# Fitting an antibody to the charged face of a BRCT domain

A surface of mixed charges and exposed backbone poses a chemical problem: water already satisfies its polar groups, and a binder must compensate for the water it displaces. The site considered here, on the BRCT domain of Clostridium botulinum DNA ligase, is such a surface, with lysines and acidic residues scattered among a few hydrophobic side chains.

Target sequence: IDENPFMDKTIVVTGSLNNYSRGEIKDKLQSLGAKVSSSVSKNTDYVLVGEKPGSKYEKAIELGVKVINEEEFSNKIK

Starting antibody Fv: VH: QVQLQESGPGLVKPSQTLSLTCSFSGFSLTNKGYAAGWIRQPSGKGLEWLAHITVRGTPDYNPSLKSRLTISKDTSKNQVSLKITSVTAADTAVYFCARILLNSYAIDSWGQGTLVTVSS VL: DIQMTQSTSSLSASVGDRVTITCRASQSIFPELNWYQQKPGKAVKLLIYWASTLASGVPSRFSGSGSGTDYTLTISSLQQEDFATYFCQQRDRLPLTFGQGTKLEIK

Predicted starting complex, target first:
């Protein structure tokens, strides 16, 4: 099992990504060993934030959950 | 530009409550990309994260100290405060106010620090 | 809690030297690590976040690298103003934890 930044991490995606559809980003994250969740909690490791994010981004800010954008995500998986 | 200024008592007696305030200038505590918090450094020792608070007022505390810590903010005064109850000599340290980026948990701005000594 | 260890507490070097400071995590933090510079009488300064990304305004002579448990901060050509204590900090999970620091002394 190859170690990567997202292995065993709980990730929530919100907003529109430039390089991935919703299905594509979910599949990509799962291929890295991440758990993709539909809701943000204090146990969420990252919220991946695209364009025009909705209430999940606001919840991340409320709870102090780490947020990353698509560029940061791409850099972390290189 | 962004400046963080700690204000504290300097000297506190054992068993009392230590109260600290941090005033921000050049930055608003309403900025969603950040949290504000507190780090301390005992003399000649390492840094210890104590707490931070989000723009919405949700706190996170160091679990080793959680029962004694309260962090709060006053957005209208652009201030963040920390209280530590039941202090002992182990709480003697320089206390730093911190601005924390949520994307990295990096502290991208620190105050100059204020020394608090706990002594009889 | 994740313990961060900087095995060297003090390091002496001359202006112009290449200096490497190391930091080890008690478990993989891949690469959830930040570096700070602390100078006497000055506010602590963020140098590097996410192990290798330079913070705004940090000179290019500073660089960071590493993965898993082992990380380094490198100063490619040491300058007089680089006399300071350097701390690593993991950001993988709360509580945020710091290395004990490496004091860099310039002769």
């Amino acid at each position: 099992i190859d170690e990567n930044p997202f292995m065993d991490k709980t990730i929530v995606v919100t907003g529109s990504l430039n390089n991935y559809s919703r299905g594509e980003i979910k599949d990509k994250l799962q291929s890295l060993g991440a758990k993709v969740s539909s809701s943000v909690s204090k146990n969420t490791d990252y919220v991946l934030v695209g364009e025009k994010p909705g209430s999940k981004y606001e919840k991340a800010i409320e709870l102090g959950v780490k947020v990353i954008n698509e560029e940061e995500f791409s850099n972390k998986i290189k | 530009q962004v400046q963080l200024q700690e204000s504290g008592p300097g000297l506190v007696k054992p068993s009392q409550t230590l109260s600290l305030t941090c005033s921000f200038s050049g930055f608003s505590l309403t900025n969603k990309g950040y949290a504000a918090g507190w780090i301390r450094q005992p003399s000649g020792k390492g840094l210890e994260w104590l707490a931070h608070i989000t723009v919405r007022g949700t706190p996170d505390y160091n679990p080793s100290l959680k029962s004694r810590l309260t962090i709060s903010k006053d957005t209208s005064k652009n201030q963040v405060s920390l209280k530590i109850t039941s202090v002992t000599a182990a709480d003697t340290a320089v206390y730093f106010c911190a601005r924390i980026l949520l994307n990295s948990y990096a502290i991208d701005s620190w105050g100059q620090g204020t020394l608090v000594t706990v002594s009889s | 809690d994740i313990q961060m260890t900087q095995s060297t507490s003090s390091l002496s070097a001359s202006v112009g030297d290449r200096v490497t400071i190391t930091c080890r995590a008690s478990q993989s933090i891949f690469p959830e690590l930040n570096w700070y510079q602390q100078k006497p009488g000055k506010a602590v300064k963020l140098l590097i976040y996410w192990a290798s990304t330079l913070a705004s305004g940090v000179p290019s002579r500073f660089s960071g690298s590493g993965s898993g448990t082992d990380y380094t901060l490198t100063i490619s050509s040491l300058q007089q103003e680089d006399f300071a204590t350097y701390f690593c900090q993991q950001r993988d999970r709360l509580p945020l934890t710091f290395g004990q620091g490496t004091k860099l002394e310039i002769k």

All structures and binding outcomes here are computed, and none has been tested at the bench. Antibody residues are marked HC (heavy chain) or LC (light chain) and numbered sequentially along each chain.

## The heavy-chain loops and CDR-L1

HC Leu102Phe replaces a CDR-H3 leucine that rests against target Gly64. As a result, predicted affinity decreases. The model gives no reliable pose, but a rigid ring may fit poorly so close to the target's backbone.

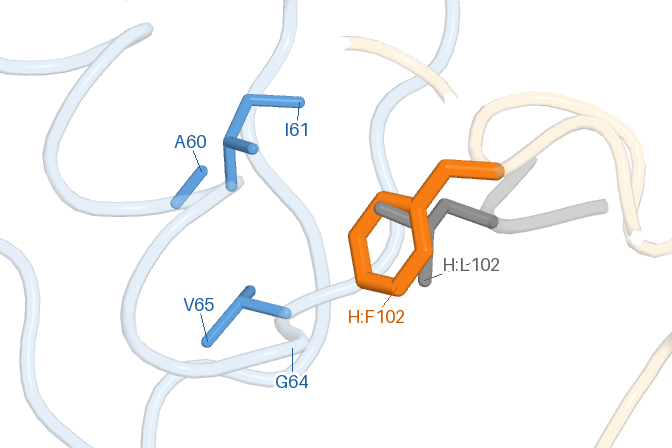
HC Leu102Phe, with the old side chain gray, the new one orange, and target Ala60, Ile61, Gly64 and Val65 blue. These views use one predicted model apiece and draw its polar contacts as dashes; a bond that most other predictions lack is treated as absent in the text.

HC Asn103Leu, also built from the start, alters the neighboring residue, which hydrogen-bonds to target Glu72. This design is predicted to be the weaker binder. Its placement is uncertain, though a nonpolar side chain beside a carboxylate is a plausible liability.

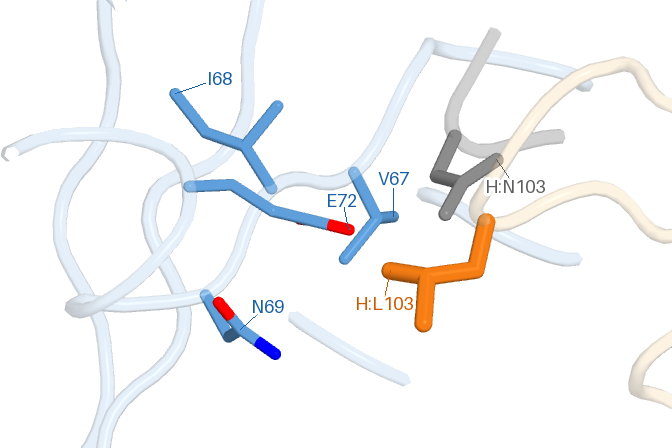
HC Asn103Leu near target Val67, Ile68, Asn69 and Glu72.

HC Asp60Gly removes the CDR-H2 side chain that forms a salt bridge with target Lys42. Against the start, the prediction is worse. No dependable structure emerges; the cost could come from losing the charge pair or from glycine loosening the loop.

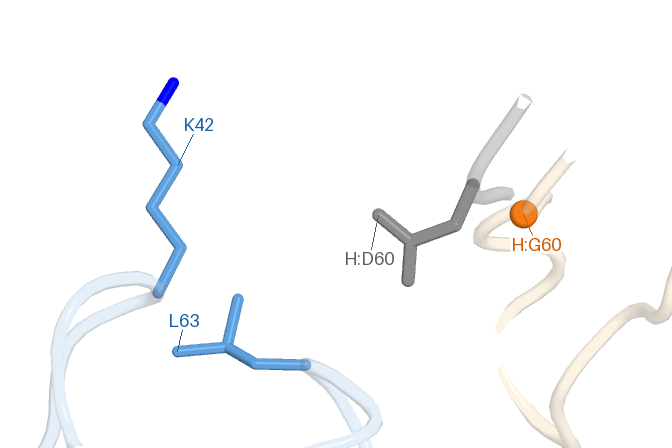
HC Asp60Gly beside target Lys42 and Leu63.

The next design combines HC Thr58Leu with LC Glu32Val. The threonine hydrogen-bonds to the backbone of target Glu62, while the glutamate lies against target Tyr46, hydrogen-bonds to it and pairs with target Lys76. With both changes, modeled affinity falls. Neither new side chain can make those polar bonds, but the pose is unresolved and the loss cannot be assigned to either change.

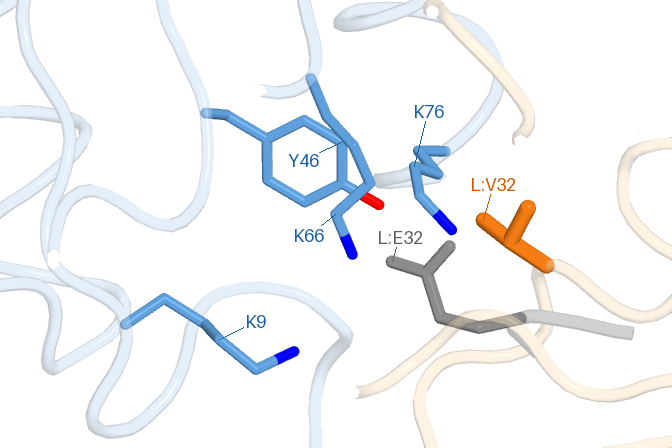
LC Glu32Val, laid onto the earlier design's pose, with target Lys9, Tyr46, Lys66 and Lys76.

HC Val55Ala and LC Phe30Arg are made together on the start. The valine only grazes target Ile61, whereas the phenylalanine covers target Glu3, Asn4 and Pro5. The design is expected to bind more weakly. Removing the ring may leave that patch less well covered, a tentative reading given two changes and no trustworthy pose.

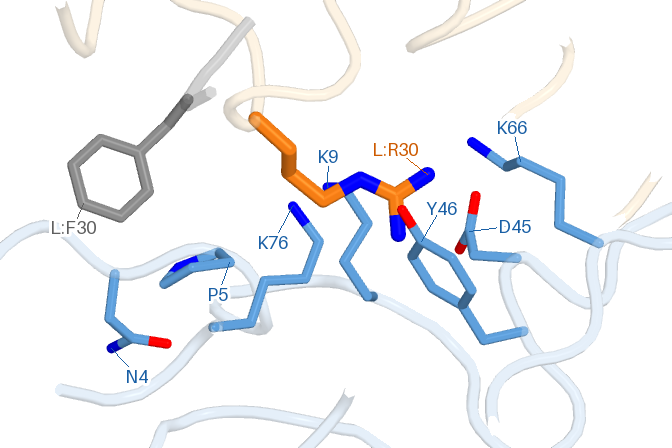
LC Phe30Arg, laid onto the earlier design's pose, near target Asn4, Pro5, Lys9 and Asp45.

## The tip of CDR-H3

HC Leu102Trp returns to the leucine lying on target Gly64. Compared with the start, computed binding is worse. The geometry is unsettled, but with phenylalanine also losing, this spot seems ill suited to bulky aromatics.

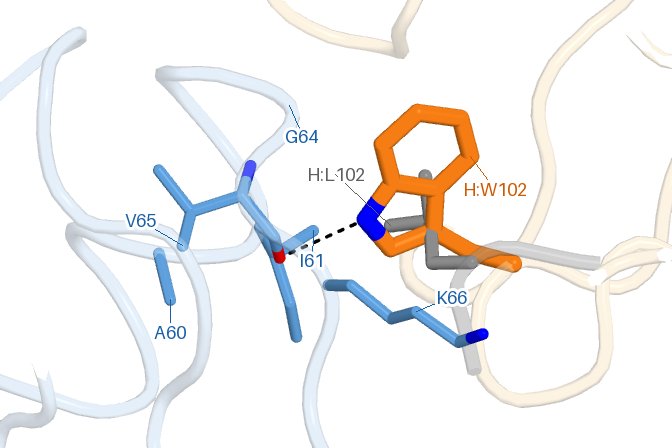
HC Leu102Trp near target Ile61, Gly64, Val65 and Lys66.

HC Asn103Tyr replaces the amide bonded to target Glu72 with a phenol. Predicted affinity drops as a result, and the start remains the best design so far. No clear pose is available, but since tyrosine can also donate a hydrogen bond, its bulk is the likelier problem.

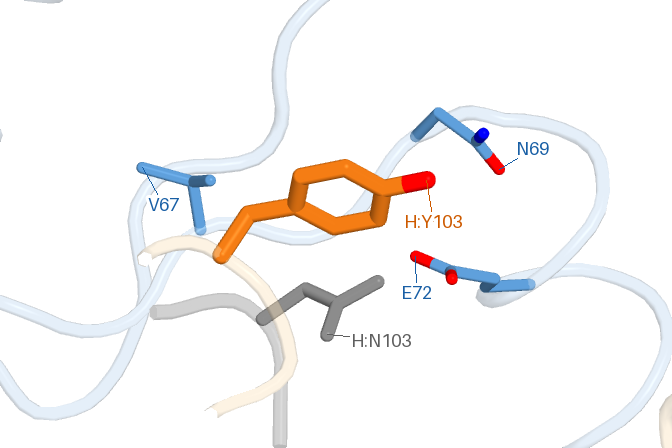
HC Asn103Tyr with target Val67, Asn69 and Glu72.

## CDR-L3 and the polar contacts of both chains

LC Arg91Thr shortens a CDR-L3 residue that hydrogen-bonds to target Tyr46 through its side chain and to target Lys66 through its backbone. This design is predicted to be a far stronger binder than the start, and the change is carried forward.

Threonine keeps only the backbone bond. Elsewhere, HC Leu102 trades its contact with target Gly64 for a backbone-to-backbone hydrogen bond with target Val67. HC Lys32 reaches target Tyr57, and HC Thr54 loses its bond to target Glu62. Removing a long, positive side chain near target Lys66 may relieve crowding or repulsion and let the whole antibody settle differently.

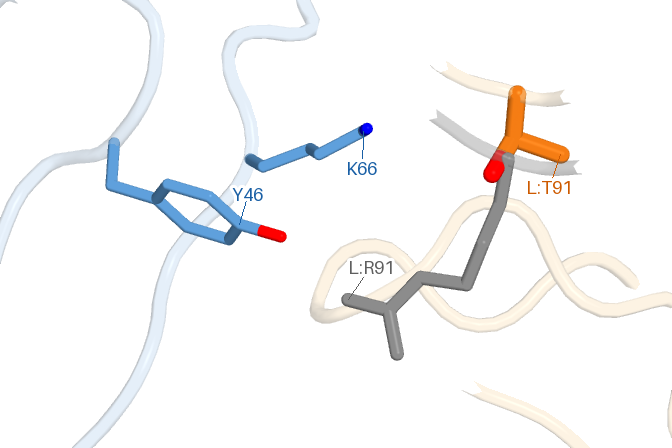
LC Arg91Thr beside target Tyr46 and Lys66.

HC Asp60Phe with HC Asn103Gly alters the partners of target Lys42 and Glu72, respectively. Against the best design so far, the prediction is far worse. The phenylalanine lies on target Leu63 and Gly64, and the glycine makes a backbone-to-backbone bond with target Val67. Both original side-chain bonds are gone, however, as is the salt bridge from HC Lys32 to target Glu58. The new contacts apparently cannot repay these losses.

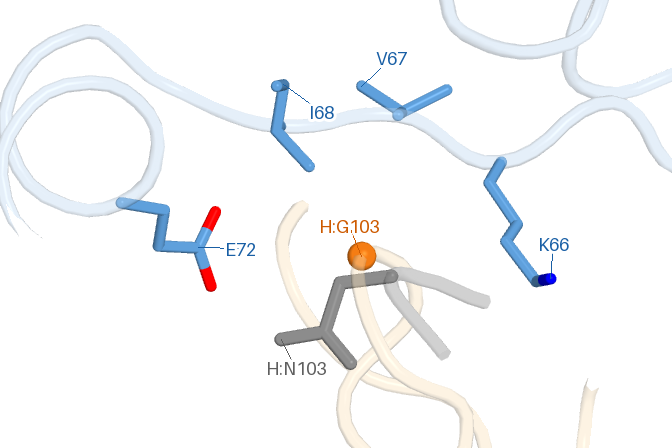
HC Asn103Gly near target Lys66, Val67, Ile68 and Glu72.

HC Asn103Tyr now accompanies LC Glu32Leu. The asparagine engages target Glu72, and the glutamate contacts target Tyr46 and, at this stage, pairs with target Lys66. Together the changes lower predicted affinity sharply. The complex cannot be placed reliably. Tyrosine is already unfavorable alone, and removing an acid beside target lysines may add to the cost.

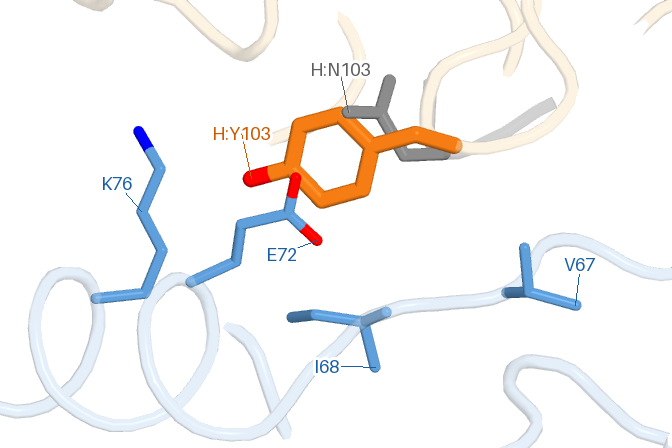
HC Asn103Tyr near target Val67, Ile68, Glu72 and Lys76.

## CDR-L1 and the target's N-terminal loop

LC Phe30Thr is built on the design carrying LC Thr91. The phenylalanine spans target Glu3, Asn4 and Pro5, and its backbone bonds to target Lys9. The new design is modeled as the weaker binder. Threonine keeps the backbone bond and both touches and hydrogen-bonds to target Glu3, but it gives up the other two residues, which probably outweighs the added bond.

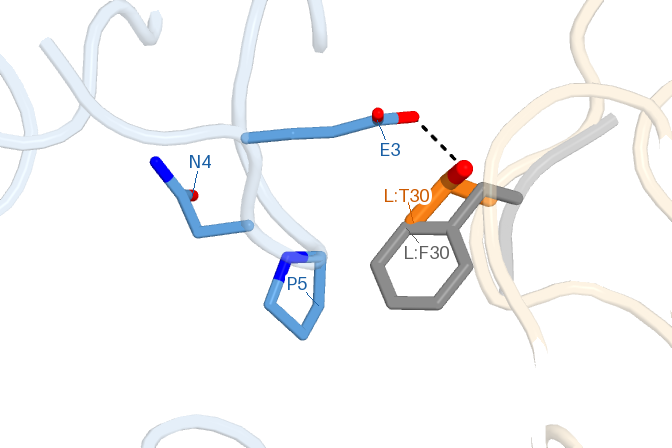
LC Phe30Thr with target Glu3, Asn4 and Pro5.

LC Pro31Tyr replaces a proline that sits against target Pro5. Relative to the best design so far, predicted binding is better, and the change is kept. The tyrosine covers target Glu3, Asn4 and Pro5, while LC Phe30 leaves the latter two and meets target Met7. Two rings appear to cover more of this loop than one can.

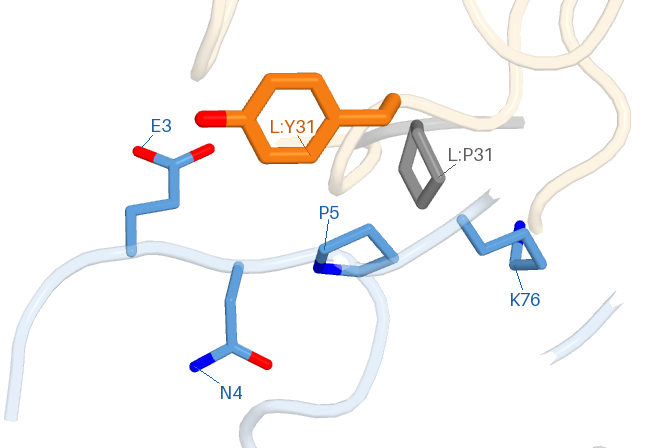
LC Pro31Tyr with target Glu3, Asn4, Pro5 and Lys76.

LC Phe30Tyr adds a hydroxyl to the ring now touching target Glu3 and Met7. Computed affinity holds about level, and the change is not retained. Tyrosine adds contact with target Lys9 and a hydrogen bond to target Asp8, which may merely replace a bond to water.

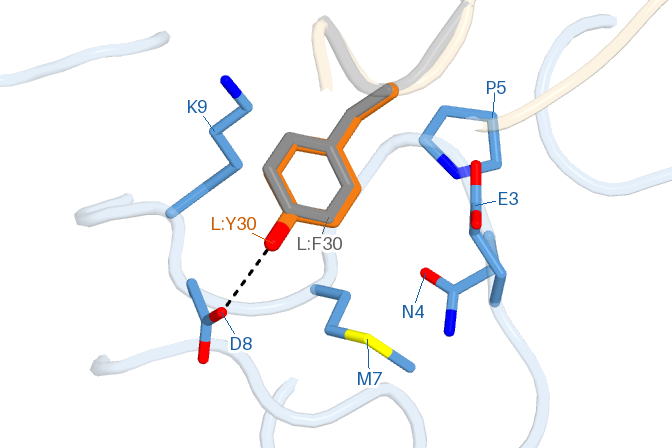
LC Phe30Tyr near target Glu3, Met7, Asp8 and Lys9.

## The loops facing target Lys9 and Lys66

HC Asn103Ser shortens the residue that touches and hydrogen-bonds to target Glu72. This design is predicted to be neither stronger nor weaker than the best design so far, so asparagine stays. Serine only brushes the target, including Lys66 and Glu72. The hydrogen bond therefore seems dispensable, and the earlier losses with leucine and tyrosine more likely reflect their size or hydrophobicity.

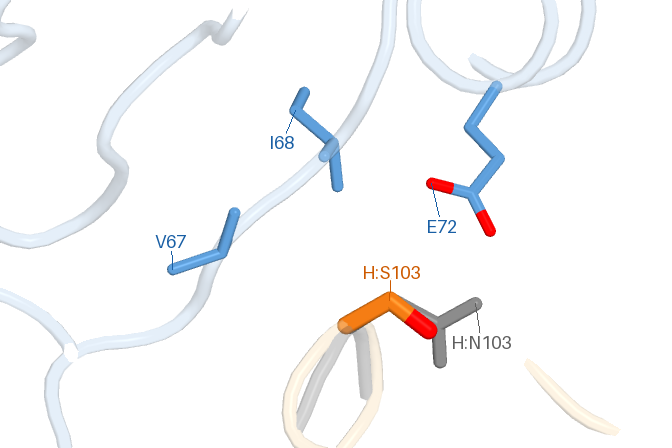
HC Asn103Ser beside target Val67, Ile68 and Glu72.

HC Ala35Leu is combined with LC Phe30Arg. The CDR-H1 alanine has no persistent target contact, and the phenylalanine rests on target Glu3 and Met7. Against the best design so far, the prediction is better, and both changes go forward.

The arginine forms a salt bridge with target Asp45 and a hydrogen bond to the backbone of target Asp8. It also lies along target Lys9, bonding to it through its own backbone. The leucine just reaches target Gly64, while HC Leu102 gains contact with target Gly64 and Lys66, and HC Thr54 regains its bond to target Glu62. Arginine may be more welcome now that LC Tyr31 covers the N-terminal patch, but its companion change also differs from before, so neither change can take sole credit.

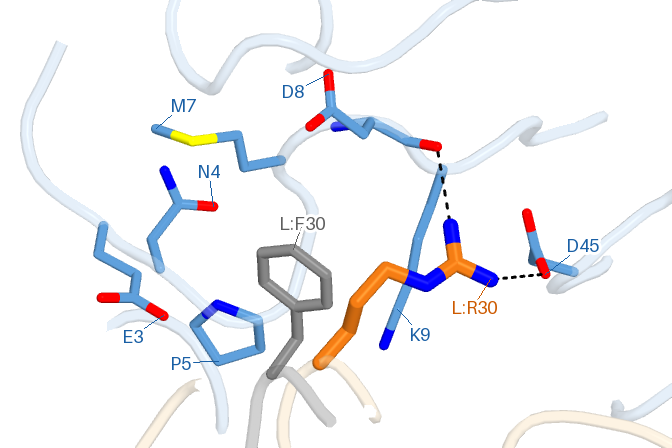
LC Phe30Arg near target Glu3, Met7, Asp8, Lys9 and Asp45.

LC Thr91Asn and LC Asp92Thr alter adjacent residues. The threonine's backbone bonds to target Lys66, and the aspartate sits near the like-charged target Asp45. With these changes, predicted affinity stays about the same, and neither is kept. Asparagine adds a side-chain bond to target Lys66, and the like-charge pairing disappears. Meanwhile, LC Arg30 shifts from target Asp8 and Lys9 toward Glu3 and Met7, so gains and losses may cancel.

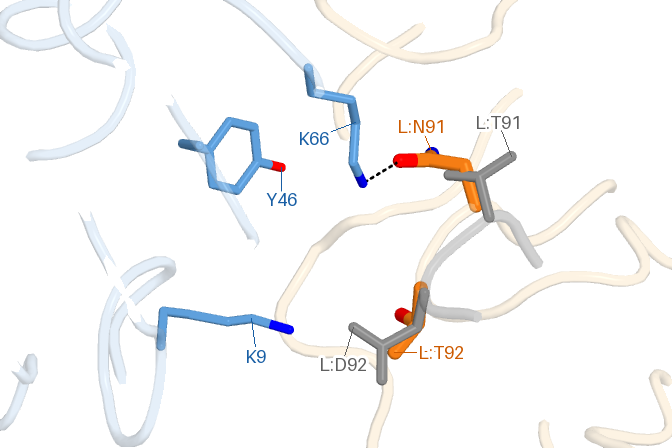
LC Thr91Asn and LC Asp92Thr with target Lys9, Tyr46 and Lys66.

## The interface as a whole

The best design overall carries HC Ala35Leu, LC Phe30Arg, LC Pro31Tyr and LC Arg91Thr. It is predicted to bind far better than the start, and its interface is modeled with confidence.

Its sequence: VH: QVQLQESGPGLVKPSQTLSLTCSFSGFSLTNKGYLAGWIRQPSGKGLEWLAHITVRGTPDYNPSLKSRLTISKDTSKNQVSLKITSVTAADTAVYFCARILLNSYAIDSWGQGTLVTVSS VL: DIQMTQSTSSLSASVGDRVTITCRASQSIRYELNWYQQKPGKAVKLLIYWASTLASGVPSRFSGSGSGTDYTLTISSLQQEDFATYFCQQTDRLPLTFGQGTKLEIK

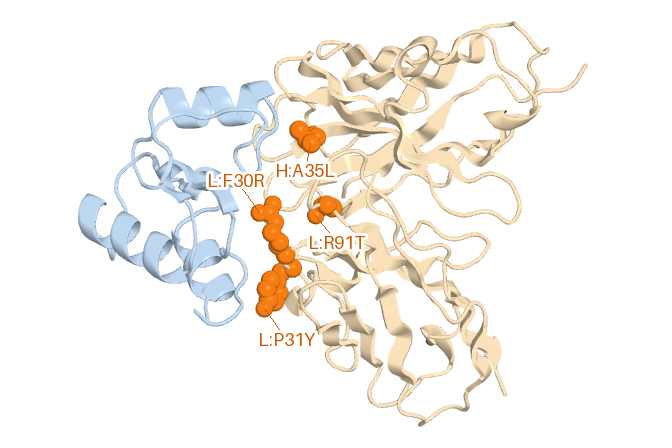
The final complex, with the target pale blue, the binder pale orange, and side chains that differ from the start as orange spheres.

On the light chain, the predictions favor a compact, neutral residue over arginine at position 91 and an aromatic ring at 31 to cover target Glu3 through Pro5. With that ring present, they favor LC Arg30 reaching target Asp45, at least alongside HC Leu35. LC Glu32 is worth keeping near target Tyr46 and the lysines, although its hydrophobic replacements appear only with other changes.

On the heavy chain, the predictions favor an acid at 60 facing target Lys42, leucine at 102 against the target's backbone, and a small polar residue at 103. They argue against large rings at the CDR-H3 tip and against exchanging salt bridges for hydrophobic bulk.